# Designing a minibinder against a SpoIIAA-like protein

The surface to be covered lies on a SpoIIAA-like protein from Gammaproteobacteria. It is a largely hydrophobic patch, formed by loops and two neighbouring helices, with polar and charged side chains along its edge.

Target sequence: MLFPNLGQFSLTVSNNILEVYVTGAWDLAMANLLVDEMLPISEEFNNVHWAAIIDCRRWVLSTPESQVKVREGIARNIEKGLRRAAYVVDTNHIKHVQLERTNPQLTDSSPTLQAYERQYFSSYLEALKWLQSEGYTP

Starting minibinder, 78 residues: MKTKKEIVEEKKKELVELLKKGNYDEDKLVKILKEIKENAKDKLDILKELLNLFEEVNGEKEVDTKVVDIFVRVFLND

Backbone model:
């Protein structure tokens, strides 16, 4: 581990929305913890469509291997019914590049991946409004 | 003799000038960031500060992904 455990996350399910809060700097160990904690949550949705709201305003950087691990976890969540991801992030372009790397590429031809959409917002309220307009409620 | 704080502030100024050029010398960017990291009191606080500084200097220009890779390499891969 090249960086002390400076990252944190919390997960809260409200109806068909998963709220995710992430902070700090992430290595592979933190990504593994997130993916492991997501397993039972994704099973509880039982392929009923669900959404995530991910507050990244206090997160700064992730290692490439943590980005790959989280991307794999997101792909699994999509197979389990994840359909919308609303990212709450400041307008920092370095963070945006990393978030794009952390998500499955939308150019894949998979039918389930084509049903998944992610968007970026500078406020939690706007992110929530978008999810509600798509049929998801906390 | 310079304090660690004075070194950090001096290197932050050098970082701003390098970023304004727009055609970054990668080796120079790495050296500046490493010197800031080695002299900063708190790695996470300085990282947050440098991300904000980059955003202020870069503005609405498309970000060079090599810069992203260098930040990650300097702060997370050593």
């Amino acid at each position: 581990m090249l960086f002390p455990n400076l990252g944190q996350f919390s997960l809260t399910v409200s109806n068909n929305i998963l709220e995710v809060y992430v902070t700090g700097a992430w290595d592979l160990a933190m990504a593994n913890l997130l993916v492991d904690e997501m397993l039972p949550i994704s099973e509880e949705f039982n392929n009923v469509h669900w959404a995530a709201i991910i507050d990244c305003r206090r997160w700064v950087l992730s290692t490439p291997e943590s980005q790959v691990k989280v991307r794999e976890g997101i792909a699994r969540n999509i197979e389990k019914g994840l359909r919308r991801a609303a990212y709450v992030v400041d307008t920092n372009h370095i963070k945006h590049v990393q978030l794009e790397r952390t998500n499955p590429q939308l150019t894949d031809s998979s039918p389930t991946l084509q049903a998944y959409e992610r968007q970026y917002f500078s406020s939690y309220l706007e992110a929530l409004k978008w999810l509600q307009s798509e049929g998801y409620t906390p | 003799m310079k304090t660690k704080k004075e070194i950090v502030e001096e290197k932050k100024k050098e970082l701003v000038e390098l970023l304004k050029k727009g055609n970054y010398d990668e080796d120079k960017l790495v050296k500046i960031l490493k010197e800031i990291k080695e002299n900063a009191k708190d790695k996470l606080d300085i990282l947050k500060e440098l991300l904000n500084l980059f955003e202020e200097v870069n503005g609405e220009k498309e970000v060079d992904t090599k810069v992203v890779d260098i930040f990650v390499r300097v702060f997370l891969n050593d």

The binder meets this patch with helices 3 and 4 and the loop between them. Structures and outcomes alike are computed, not measured: changes in binding reflect how a structure prediction model scores each variant's interface. Every mutation is made in the binder, on the best design so far, called the parent.

## The facing sides of helices 3 and 4

Problem: What happens with L51I in helix 3 and V63P in the loop?

Solution: The variant is inferior by the score, and the parent stays. Binder L51 touches target V60 and I94 and hydrogen-bonds to N92 through backbone; isoleucine keeps I94 but trades the others for L61. The proline extends the loop's contact from target H93 to I94 and V97, while binder V68 and F71 each lose a hydrophobic partner. Neither mutation can be blamed separately.

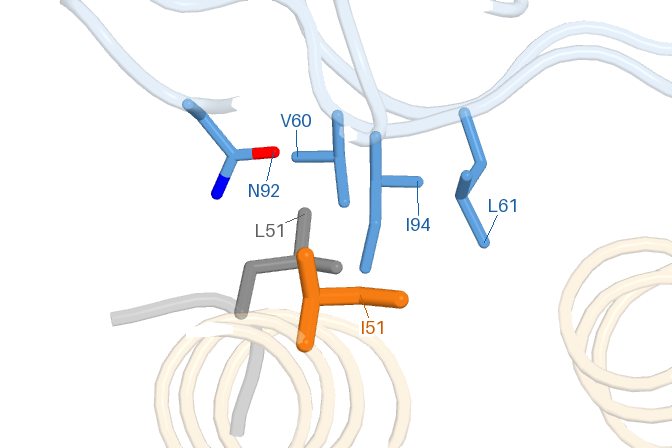
L51I near target V60, L61, N92 and I94, with the old side chain gray, the new one orange and target residues blue. In every panel, a dashed line is a polar contact in that particular model; the description keeps to bonds found in a majority of the models.

Problem: How do V72A and R73E, neighbours in helix 4, fare?

Solution: The predicted effect is strongly positive, and both carry forward. Alanine retains the valine's contact with target L61 and adds T63. Position 73, previously without a steady partner, now grazes target P64, which binder D69 also reaches. A smaller residue at 72 may let the helix settle closer, though the charge reversal could contribute too.

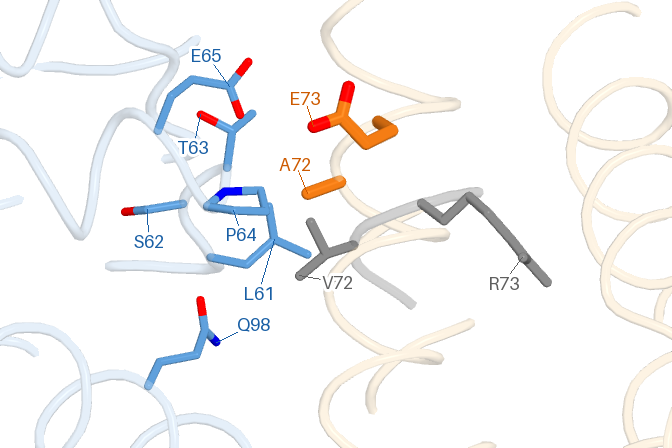
V72A and R73E beside target L61, T63, P64 and E65.

Problem: What follows from K43L and L51W in helix 3, with A72L in helix 4?

Solution: This variant is far inferior by the score and is dropped. In the parent, binder K43 brushes target F3, while L51 and A72 both rest against target L61. The variant cannot be placed reliably, so its contacts are unknown. Two larger side chains around one leucine may crowd the interface.

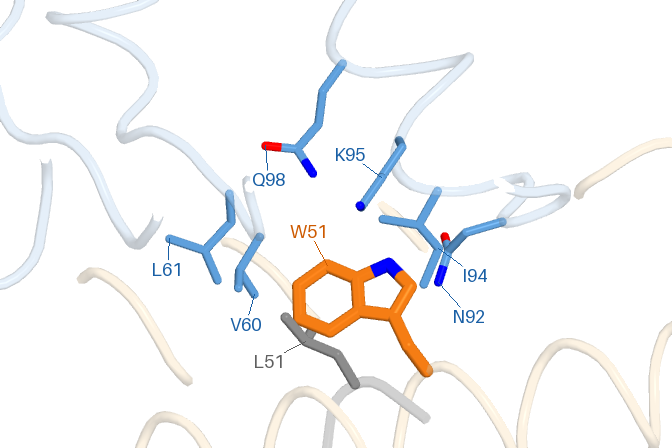
L51W with target V60, L61, I94 and K95.

## The flanks of the hydrophobic patch

Problem: What comes of pairing K48I in helix 3 with F75L in helix 4?

Solution: The predicted effect is strongly negative, so the parent stands. Position 48 touches target V60 as either residue, and position 75 has no steady partner either way. Elsewhere, binder L47 loses target V60 and L61, although L51 and L76 gain contacts. A β-branched isoleucine may disturb helix 3, but that is only an inference.

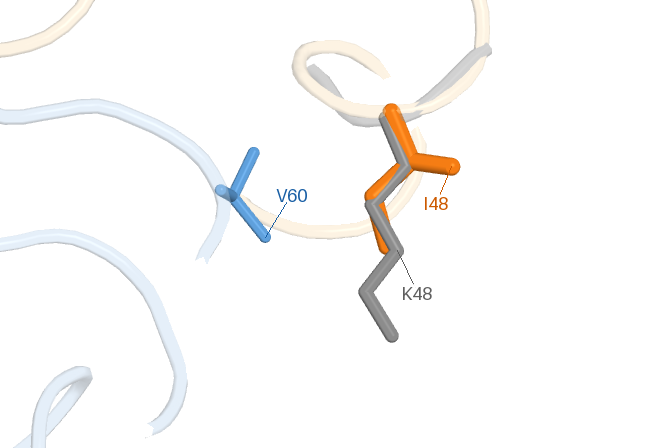
K48I next to target V60.

Problem: How does the binder respond to L44K and F54L in helix 3, plus L76M in helix 4?

Solution: By the score it is inferior, and the variant is set aside. Binder L44 lies against target G24 and V60, whereas lysine only skims P4. Position 54 keeps target I94, and position 76 keeps A25, W26 and T63. Exchanging hydrophobic packing for a charge at 44 is the most visible cost, though it is not isolated.

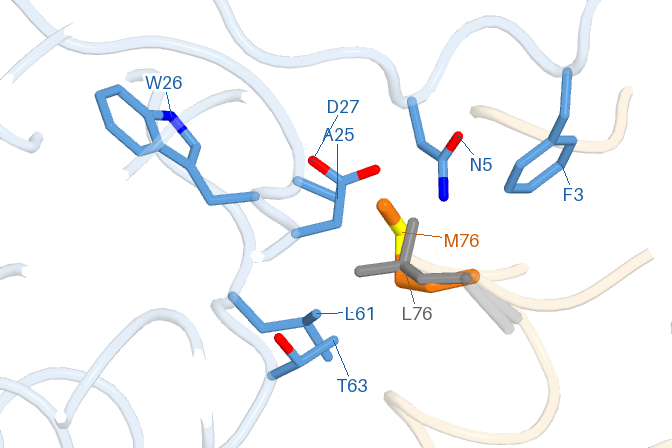
L76M among target A25, W26, D27 and T63.

Problem: What do V63P in the loop and T65M early in helix 4 do together?

Solution: The variant is superior by the score and becomes the parent. Threonine only brushes target V97 and R101, but the longer, nonpolar methionine sits firmly on V97. Proline keeps target H93 and I94 while giving up V97. Binder E55 shifts its hydrogen bonding from target H93 to N92, and binder E62 bonds to H93. Since V63P also appears in a losing variant, its value may depend on its company.

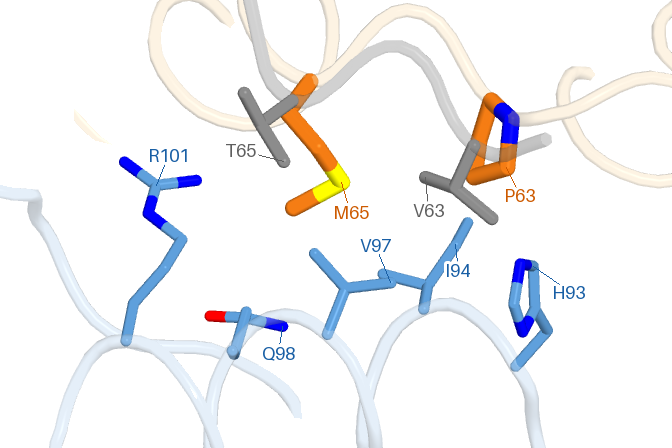
V63P and T65M facing target H93, I94, V97 and R101.

Problem: What is the result of L47M in helix 3, with V67G and F75L in helix 4?

Solution: The predicted effect is positive, and all three are kept. The flexible methionine retains target L61 and reaches A25. Binder L51 exchanges target L61 for V60, I94 and K95, while L44 and F54 each lose a contact. Neither G67 nor L75 touches the target steadily, though F75 grazed L6. Repacking along helix 3 plausibly explains the gain, and F75L is evidently tolerable in this combination.

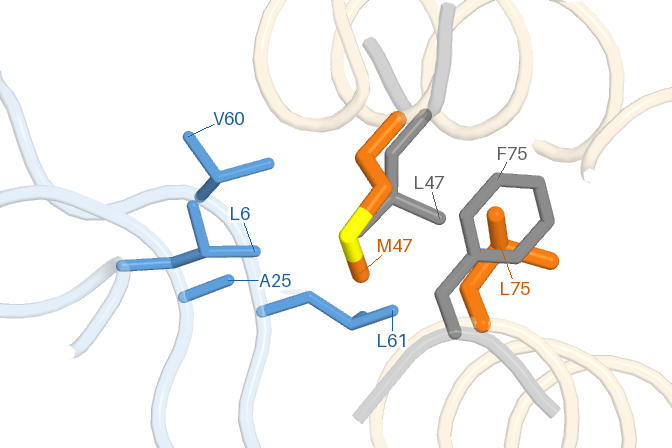
L47M and F75L with target L6, A25, V60 and L61.

## Helix 4 and the polar rim

Problem: Where do P63S in the loop and M65T and E73R in helix 4 lead?

Solution: They give a far inferior variant by the score, and none is kept. Binder M65 spans target I94, V97 and R101 in this parent; threonine merely grazes R101. Serine keeps target V97 but swaps H93 for I94. Arginine, still on target P64, turns a like-charge encounter with target E65 into a salt bridge. That attractive pairing apparently cannot offset the other changes.

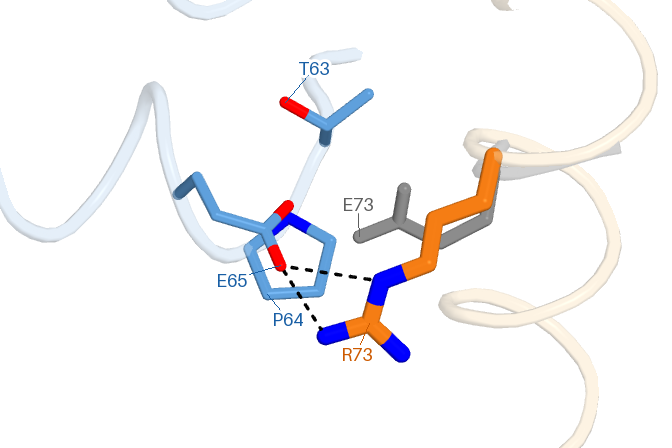
E73R near target T63, P64 and E65.

Problem: What if helix 4 takes two valines, D69V and L76V?

Solution: The predicted effect is large and negative, leaving the parent in place. Position 69 still touches target P64 but loses its salt bridge to R101. V76 adds target D27 and L61 to the leucine's A25 and T63. The missing charge pair is a likely cost, and valine also suits a helix less well than leucine.

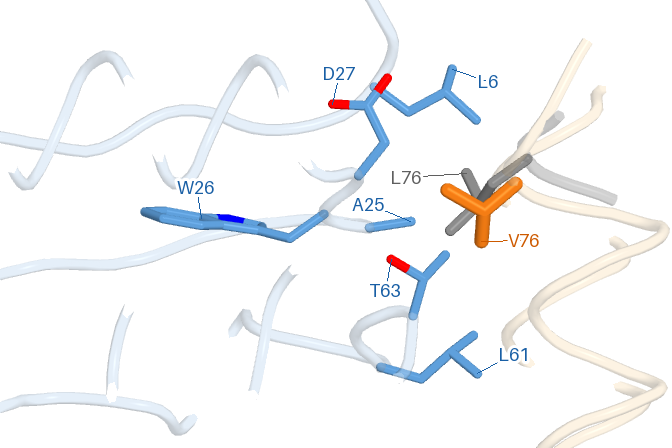
L76V among target A25, D27, L61 and T63.

Problem: How does E55Y in helix 3 combine with L76M?

Solution: The score ranks this variant far inferior, and it is discarded. Binder E55, in this parent, lies against target N92 and H93 and hydrogen-bonds to both the backbone and side chain of H93. Tyrosine retains only N92. Methionine spreads onto target L6, W26 and D27, but binder L51 loses K95 and A72 loses L61. Broader contact at 76 seems a poor trade for these losses.

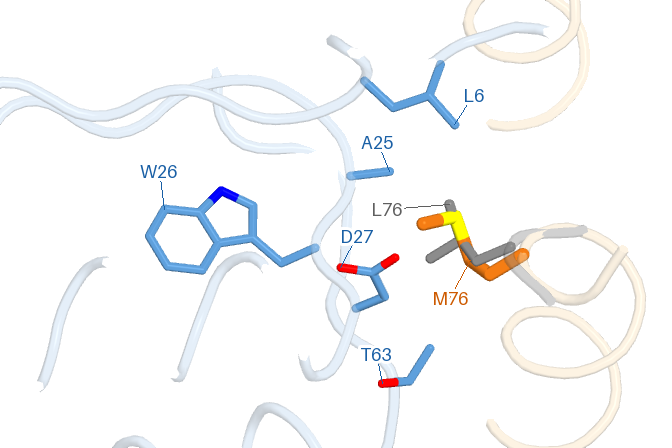
L76M with target L6, A25, W26, D27 and T63.

Problem: What do two glycines, K43G and A72G, bring?

Solution: Their predicted effect is sharply negative, and the parent remains. Binder K43 rests on target L6, and A72 on L61 and T63; the variant has no dependable docked position. Glycine removes those side chains and tends to loosen helices, either of which could explain the result.

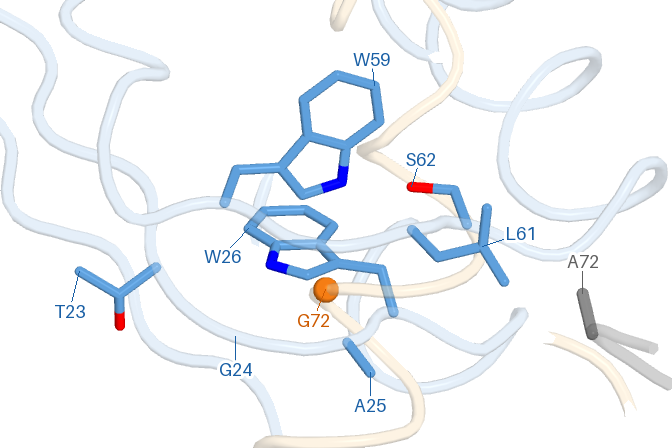
A72G, with the variant laid onto the parent's pose, near target A25, W26, L61 and S62.

## The end of helix 3 and its partners

Problem: What becomes of the interface with E55T and D69L?

Solution: The variant is far inferior by the score and goes no further. The parent's two carboxylates bond to target H93 and R101, respectively. With both replaced, the model finds no trustworthy arrangement, suggesting that these polar links help orient the binder.

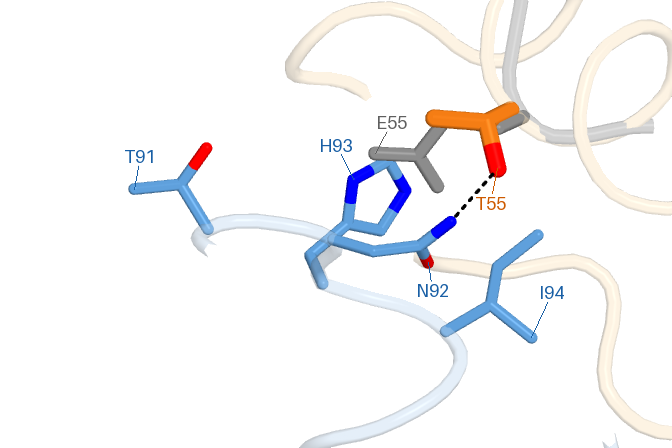
E55T beside target N92, H93 and I94.

Problem: How do E55K and N58Q, both in helix 3, compare with the parent?

Solution: The predicted effect is strongly negative, so neither carries forward. Lysine cannot accept hydrogen bonds as glutamate does; it loses target H93 and only skims N92 and I94. Position 58 gives up a faint touch on target I94, and binder L51 moves from K95 to L61. Losing the H93 bonds is the likelier cause.

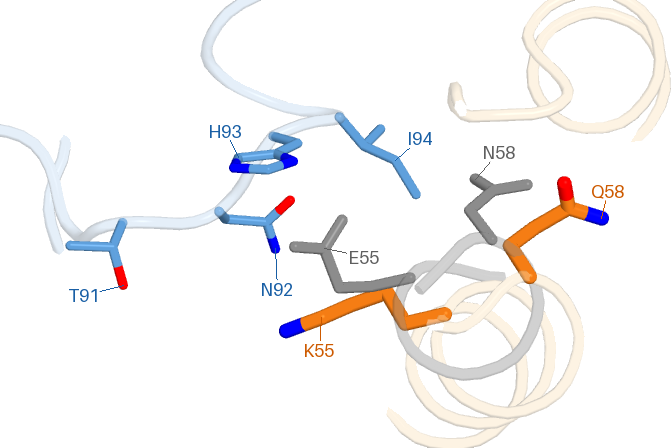
E55K and N58Q near target N92, H93 and I94.

Problem: What about K43Q and N52V, also in helix 3?

Solution: The predicted effect is about neutral, and the parent is retained. Position 43 moves from target L6 to F3, and position 52 loses a marginal contact with N92. Neither the lysine's charge nor the asparagine's amide appears essential.

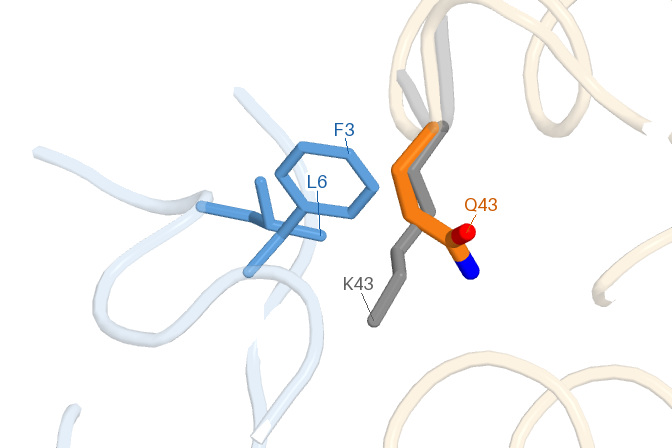
K43Q with target F3 and L6.

Problem: What results from F54I and E55T in helix 3, with V68F in helix 4?

Solution: The variant is inferior by the score and is not adopted. Threonine hydrogen-bonds to target N92 but loses H93, while position 54 still just brushes I94. Phenylalanine extends position 68 from target I94 to L61 and Q98, yet binder M47 loses A25 and L61, and M65 loses I94. The ring may displace existing packing as it adds its own.

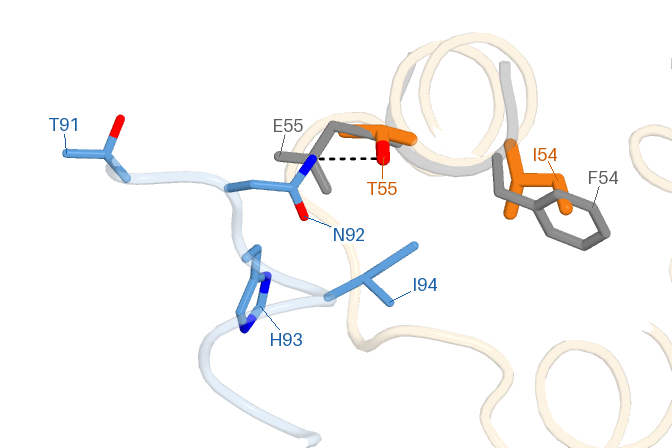
E55T and F54I beside target N92, H93 and I94.

Problem: How does the design fare with E55D and A72E?

Solution: The predicted effect is strongly negative, and the parent holds. Aspartate preserves the glutamate's contacts, including both bonds to target H93. E72 leaves target L61 and T63 for P64, hydrogen bonds with Q67 and Q98, and a salt bridge with R101. Meanwhile binder M47 loses target A25 and L61, and E73 loses P64. The larger, charged residue at 72 probably disrupts the close fit despite its new bonds.

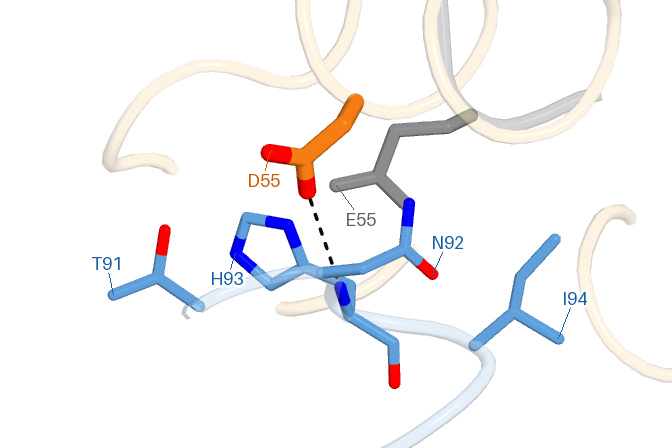
E55D near target N92, H93 and I94.

## The whole interface

The best design carries L47M, V63P, T65M, V67G, V72A, R73E and F75L. It is far superior to the start by the score, and its predicted interface is confident.

Final sequence: MKTKKEIVEEKKKELVELLKKGNYDEDKLVKILKEIKENAKDKLDIMKELLNLFEEVNGEKEPDMKGVDIFAEVLLND

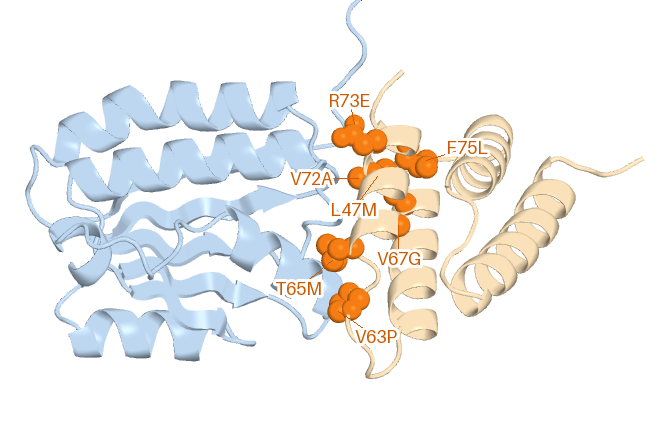
The final complex, with the target pale blue, the binder pale orange and side chains that differ from the start as orange spheres.

Because every variant combines mutations, preferences at single positions remain inferences. The predictions favor a hydrophobic centre: binder M47, L51, V68 and F71 covering target V60, L61 and I94, with P63 and a long nonpolar M65 over V97. At the flank, binder L44 meets target G24, and L76 meets A25 and T63. Against target L61 and T63, position 72 does best as alanine, small but still helix-forming.

At the rim, they favor two acidic anchors, binder E55 bonding to target H93 and binder D69 pairing with target R101. They weigh against removing those carboxylates, placing glycine or a large residue at 72, and adding bulk or polar bonds at the expense of the central packing.